Mutations in a nanobody designed against an IS402-like domain protein

The target was the insertion element IS402-like domain-containing protein from Burkholderiaceae.

Target sequence: MLQIPLTDADWARVQSLFPVVSSGRGRPRRSDREILNAILWVQQTKEKWHRLPATFPPQQTCYLRYMAWKKTGVLDQVNERLPLCDHELSTC

Starting nanobody, numbered sequentially along the chain: ELQLVESGGGLVQAGGSLTVSCAASGFSVDMFTTGWSRQAPGKERELVAGIRMSDSTKYADTVKGRFTISRDNAKNTLYLQMNSLKPEDTAMYYCARLISLSTTSAKALYWGQGTQVTVSG

Backbone model:
Amino acid sequence: MLQIPLTDADWARVQSLFPVVSSGRGRPRRSDREILNAILWVQQTKEKWHRLPATFPPQQTCYLRYMAWKKTGVLDQVNERLPLCDHELSTC
Amino acid sequence: ELQLVESGGGLVQAGGSLTVSCAASGFSVDMFTTGWSRQAPGKERELVAGIRMSDSTKYADTVKGRFTISRDNAKNTLYLQMNSLKPEDTAMYYCARLISLSTTSAKALYWGQGTQVTVSG
């Protein structure tokens, strides 16, 4: 089971999927890492998006990024690099 | 309490069609890679079809062009439409939550009890 927020080690396994392209000026939103943490939290807890804790980026931002990253296959690659064991399965 | 419950199996004549379904609970089918595997008597279980979060799909060569995987996210249900069935398609069909669809890692974390499909020639 993954730690949420991701450890630095786990983030390093997926970091290349989220290239740094933004400037520091005029950036009102949190980083791709923080958004991914929110998506993984929803995925693991099975909670609805409106229940996303306030420590994460705004839910609409996270949901829109989730939809985009799902469609482009970025989340498929995250799943391949961060295999999840939801329960005590011996096959993980 | 994650569950995968397959249904819709049965006896069908060669050349016929059948749709099998998988009702999932405990997770959202659109947030993971999911798919179907099958196991015939005396054979190893093989991946039949898979669908990723992105909706990209993968099919075994033996079923490509005949089988179609789909899902209904509102019903949290996975489907396999099987057309032009052959006796060699006879197997127990299992719904699965998969780790990935790469050729080297079609390993399931969860699977159901299966539904039998029998194709008589």
């Amino acid at each position: 089971m993954l730690q949420i927020p991701l450890t630095d080690a786990d983030w390093a396994r997926v970091q290349s999927l989220f290239p740094v392209v933004s400037s520091g000026r005029g950036r009102p939103r949190r980083s791709d890492r923080e958004i991914l943490n929110a998506i993984l939290w929803v995925q693991q807890t099975k909670e609805k998006w409106h229940r996303l804790p306030a420590t994460f980026p705004p839910q609409q931002t996270c949901y829109l990024r989730y939809m985009a990253w799902k469609k482009t296959g970025v989340l498929d690659q995250v799943n391949e690099r961060l295999p999840l064991c939801d329960h005590e399965l011996s096959t993980c | 309490e994650l569950q995968l419950v397959e249904s819709g199996g049965g006896l069908v004549q060669a050349g016929g069609s059948l749709t099998v379904s998988c009702a999932a609970s405990g997770f959202s089918v659109d947030m993971f890679t999911t798919g179907w595997s099958r196991q015939a008597p005396g054979k190893e279980r093989e991946l039949v079809a898979g669908i990723r979060m992105s909706d990209s799909t993968k099919y075994a060569d033996t079923v490509k062009g005949r089988f179609t995987i789909s899902r209904d996210n509102a019903k949290n249900t996975l489907y396999l439409q099987m057309n032009s069935l052959k006796p060699e398609d006879t197997a127990m069909y299992y719904c699965a939550r998969l780790i990935s669809l790469s050729t080297t890692s079609a390993k399931a974390l969860y699977w159901g009890q299966g539904t039998q499909v029998t194709v008589s020639g």

All structures and outcomes described here came from computational prediction, and none was confirmed by experiment.

(1) M53L, in the binder's CDR2, was predicted to be harmless but brought no gain, so the starting design remained the running best. Met53 had rested against target Lys70 and Leu75 and made a backbone hydrogen bond to target Asp76. Leucine gave up the Lys70 contact but kept the others, suggesting that a hydrophobic side chain of similar size was sufficient.

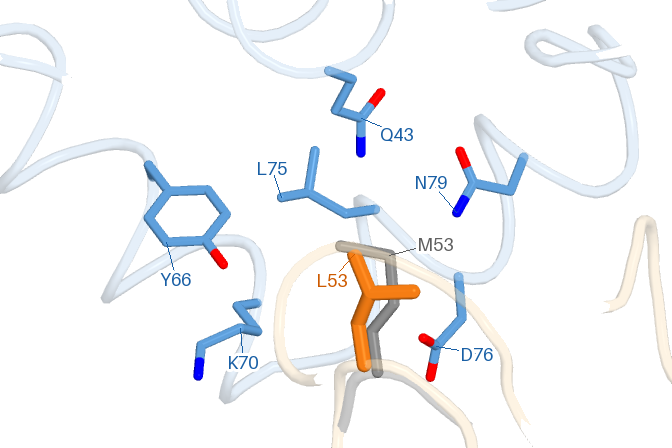
M53L, with the old side chain in gray, the new one in orange and target residues, including Lys70, Leu75 and Asp76, in blue. These views use one predicted model apiece and draw its polar contacts as dashes; the text goes by what most predictions agree on, which may be fewer bonds.

(2) With S54K, also in CDR2, computed binding went down. Ser54 had formed both backbone and side-chain hydrogen bonds with target Asp76, whereas the lysine candidate could not be placed reliably on the target. Although lysine could in principle pair with aspartate, its length, or its charge near target Lys70 and Lys71, may have counted against it.

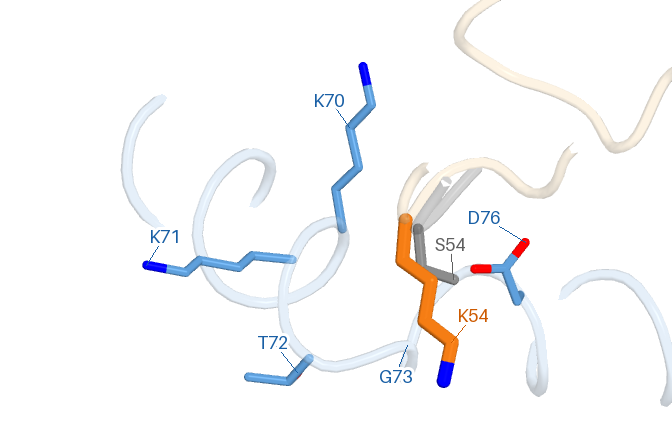
S54K beside target Lys70, Lys71, Gly73 and Asp76.

(3) The CDR1 mutation F32P was predicted to be very harmful. The phenylalanine had lain against target Gln43, and with proline the arrangement of the complex became uncertain. Proline both removes the aromatic ring and constrains the backbone, and either change could have been responsible.

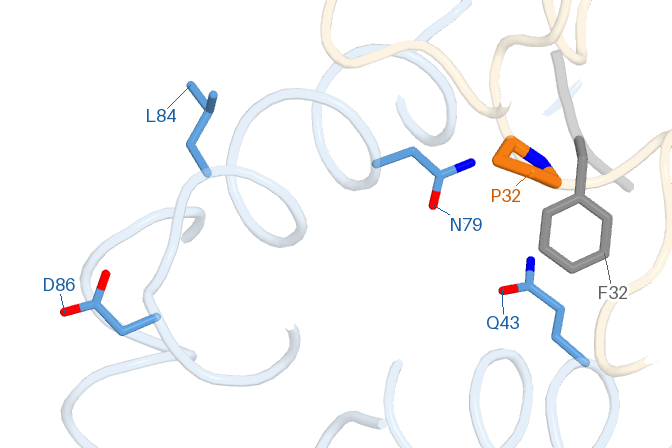
F32P with target Gln43, Asn79 and Leu84.

(4) Computed binding fell steeply with M31L in CDR1. Met31 had packed against target Gln43 and Tyr66 and made a backbone hydrogen bond to Gln43. No dependable binding mode emerged for leucine. Since both residues are hydrophobic, the site probably favored the slender, flexible methionine over a branched side chain.

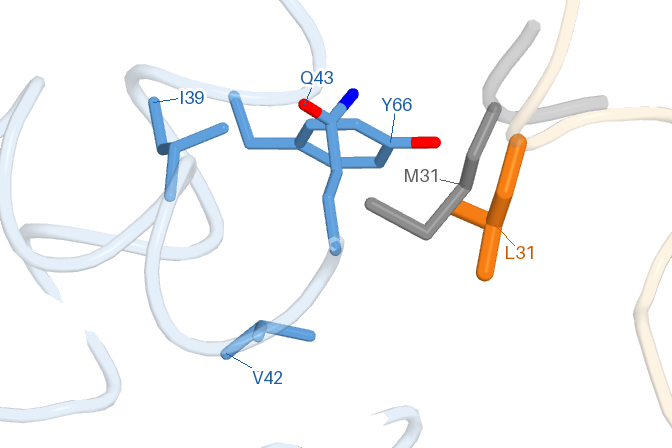
M31L among target Ile39, Val42, Gln43 and Tyr66.

(5) T33I, in CDR1, was predicted to be harmful. Thr33 had made no consistent contact with the target. Isoleucine grazed target Asp76 and Glu80, and binder Met53 gained packing against Asp76. These additions did not explain the decline, although a nonpolar group may have been poorly suited to the two carboxylates.

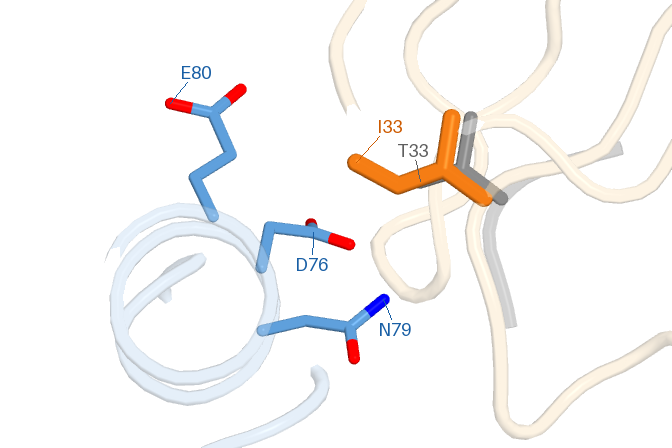
T33I near target Asp76, Asn79 and Glu80.

(6) The CDR2 candidate S54H sent computed binding sharply down. Where serine had hydrogen-bonded to target Asp76, histidine left the complex without a trustworthy structure. Taken with the lysine result, this suggested that position 54 had little room for a large side chain.

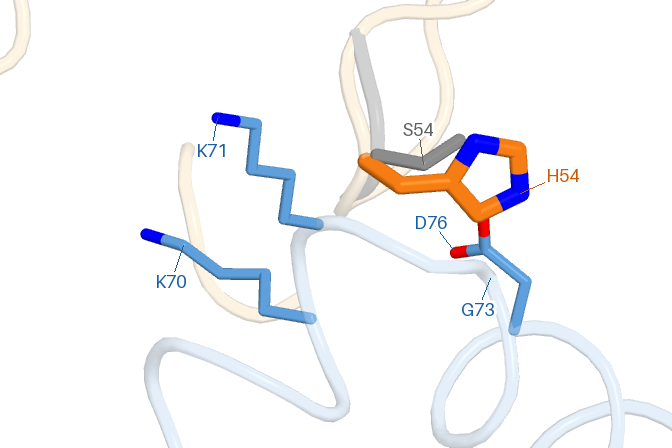
S54H superimposed on the earlier design's pose, with target Lys70, Lys71, Gly73 and Asp76.

(7) S28T, in CDR1, was predicted to be helpful, and this candidate became the running best. Ser28 had lacked a stable partner, and threonine only brushed target Lys46. Elsewhere, binder Asp30 added packing to its salt bridge with target Lys70, while binder Arg71 came near that same lysine, a potentially repulsive pairing. The branched threonine may have helped indirectly by steadying the loop.

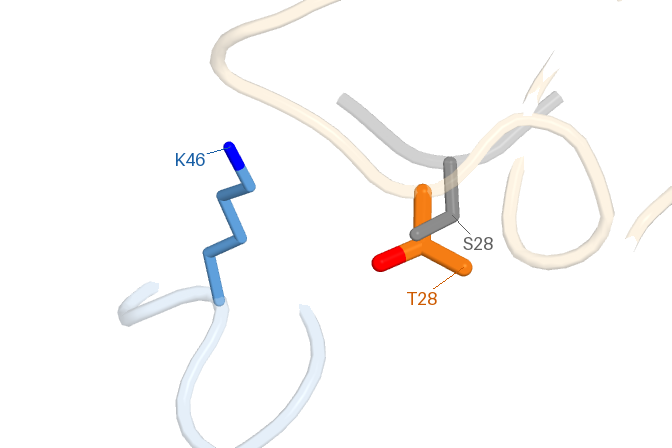
S28T and target Lys46.

(8) Adding F32L to CDR1 of the new running best drove computed binding far down. Phenylalanine's packing against target Gln43 gave way to a marginal contact with target Asn79, and binder Met31 lost the contact it had with target Val42 in the running best. The ring therefore appeared to support its neighbor in a way that leucine could not.

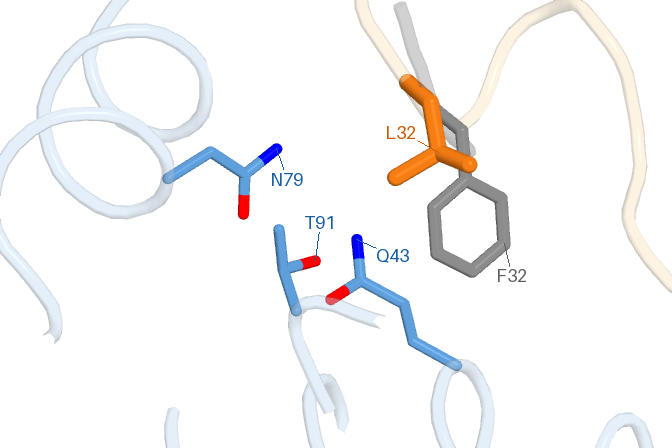
F32L alongside target Gln43, Asn79 and Thr91.

(9) The CDR1 charge reversal D30K was predicted to be severely harmful. Asp30 had leaned on target Lys70 and formed a salt bridge with it, but the mutant had no convincing placement. Replacing an attractive pair with two positive charges was the likely cause.

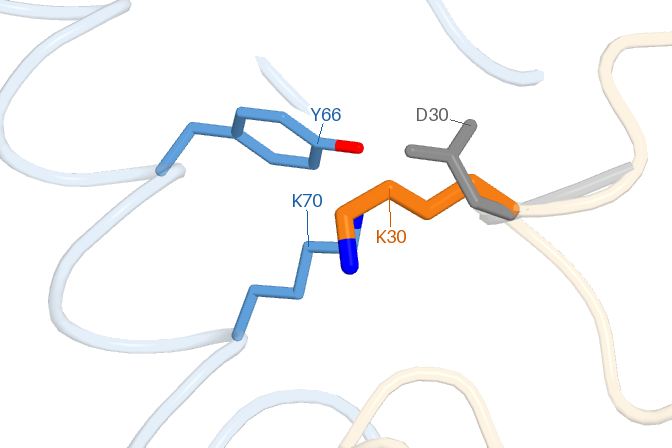
D30K overlaid on the earlier design's pose, with target Tyr66 and Lys70.

(10) G26W, in CDR1, left computed binding essentially unchanged and was not carried forward. Glycine had only skimmed target Lys46, whereas tryptophan packed against target Glu88. Backbone hydrogen bonds also appeared from binder Ser25 to target Lys46 and from binder Met31 to target Asn79. The added contacts brought no net benefit, perhaps because losing glycine's flexibility offset them.

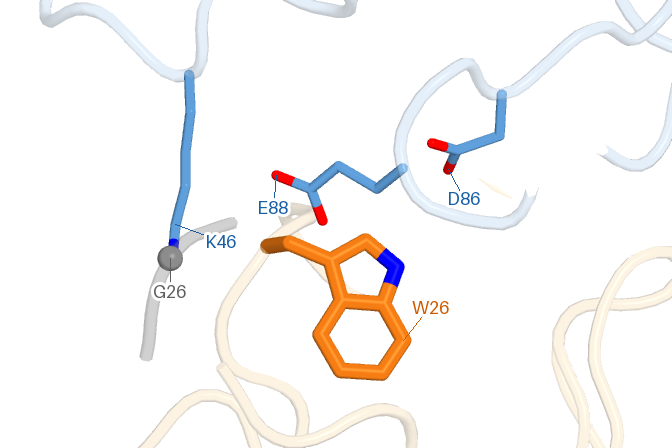
G26W with target Lys46, Asp86 and Glu88.

(11) Computed binding went up with D30E in CDR1, making S28T/D30E the running best. In this candidate, aspartate's contacts with target Lys70 were replaced by a hydrogen bond from glutamate to target Tyr66. Binder Met31 gained a backbone hydrogen bond to target Asn79, and binder Arg71 no longer sat close to Lys70. Glutamate's extra methylene plausibly extended its reach while preserving the negative charge.

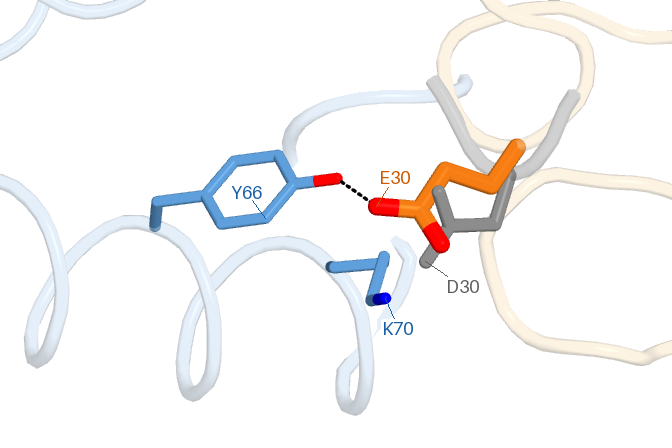
D30E next to target Tyr66 and Lys70.

(12) M53W, in CDR2, was predicted to be highly harmful. In the running best, Met53 nestled against target Lys70, Leu75 and Asp76 and retained its backbone hydrogen bond to Asp76. The tryptophan candidate could not be positioned with any certainty. Given that leucine had been tolerated, the rigid indole was probably too bulky.

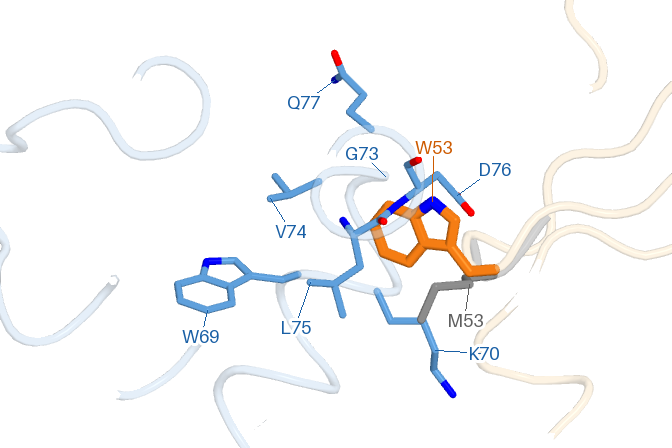
M53W laid onto the earlier design's pose, among target residues including Lys70, Leu75 and Asp76.

(13) The CDR2 mutation S56E was predicted to be helpful and joined S28T/D30E in the running best. Neither serine nor glutamate made a persistent contact with the target, so direct interactions did not explain the gain. An effect on loop shape or longer-range electrostatics remained possible.

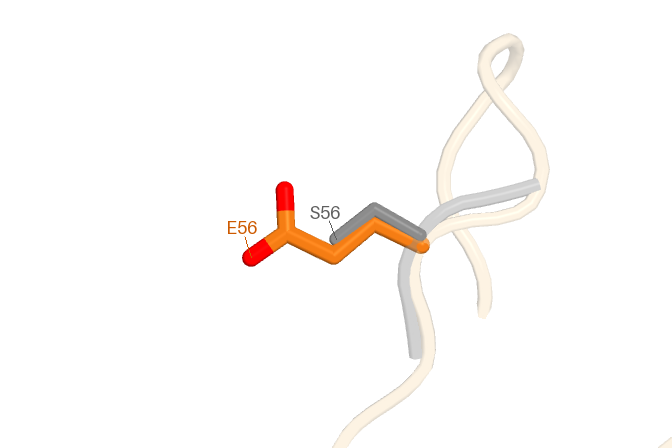
S56E, with no target residue near enough to be drawn.

(14) With E30W in CDR1, computed binding dropped a long way. In the running best, Glu30 now had a salt bridge to target Lys70 as well as its hydrogen bond to target Tyr66. Tryptophan kept only a glancing contact with Tyr66, and binder Met31 lost its packing against target Val42. Like D30K, this pointed to a preference for an acidic residue.

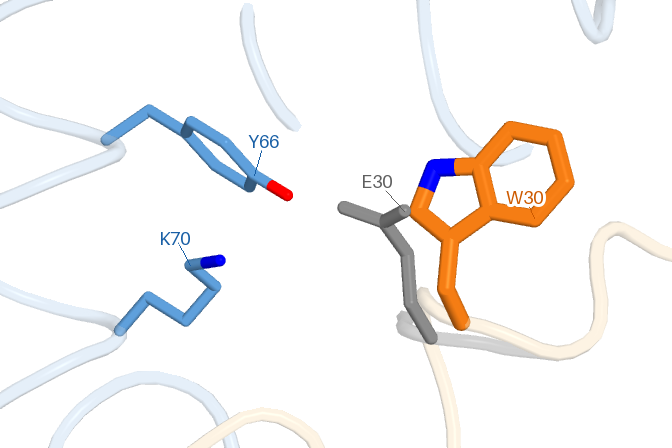
E30W beside target Tyr66 and Lys70.

(15) I99V, in CDR3, was predicted to be harmless, though it offered no advantage and was not retained. Both isoleucine and valine made only faint contact with target Glu80, so the methylene that was removed had probably contributed little to the interface.

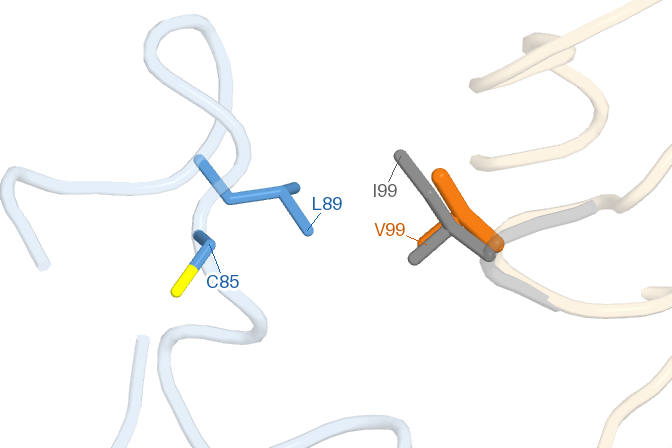
I99V with target Cys85 and Leu89.

(16) F32A, in CDR1, lowered computed binding, and the running best stood. Alanine lost the ring's packing against target Gln43 and scarcely reached target Asn79. The penalty was smaller than for proline or leucine, so lost volume alone could not explain the series, but all three results were consistent with a preference for phenylalanine's flat ring.

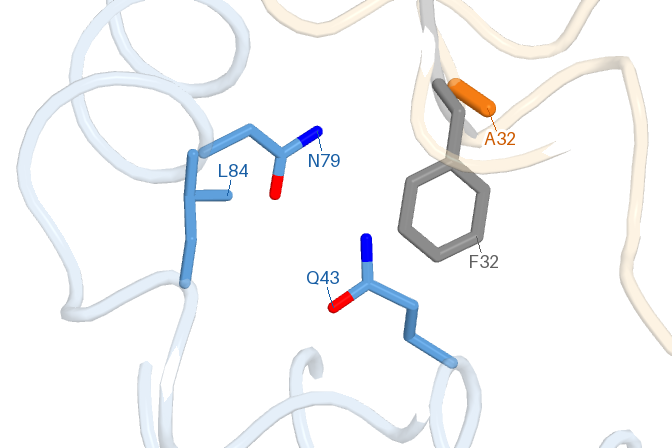
F32A near target Gln43, Asn79 and Leu84.

The best design overall carried S28T/D30E/S56E. Its computed binding was far better than that of the starting nanobody, and its interface was predicted with confidence.

Final sequence: ELQLVESGGGLVQAGGSLTVSCAASGFTVEMFTTGWSRQAPGKERELVAGIRMSDETKYADTVKGRFTISRDNAKNTLYLQMNSLKPEDTAMYYCARLISLSTTSAKALYWGQGTQVTVSG

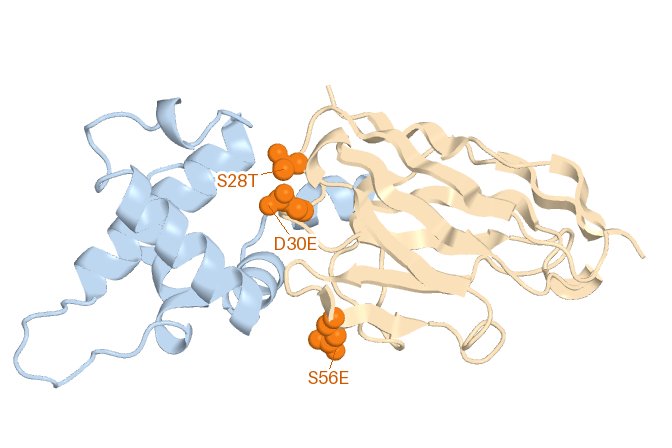
The whole final complex, with the target in pale blue, the binder in pale orange and the side chains of S28T/D30E/S56E as orange spheres.

The predictions favored an interface carried mainly by CDR1 and CDR2. In CDR1, they preferred an acidic residue at position 30, with glutamate reaching both target Tyr66 and Lys70. They also favored the unbranched Met31, packed against target Val42, Gln43 and Tyr66 with backbone hydrogen bonds to Gln43 and Asn79, and the aromatic Phe32 against Gln43. In CDR2, they called for a medium-sized hydrophobic residue, methionine or leucine, at position 53 against target Leu75, and the small Ser54 beside target Asp76. Binder Arg52 lay against Asp76 and formed a salt bridge with target Glu80, which binder Ser100 also contacted, although neither binder position was varied. At the margins, threonine at 28 and glutamate at 56 were favored despite little or no direct contact.

The binder changes to avoid, according to the predictions, were a positive charge or bulky aromatic at 30, leucine at 31, loss of the ring at 32, isoleucine at 33, tryptophan at 53 and large side chains at 54.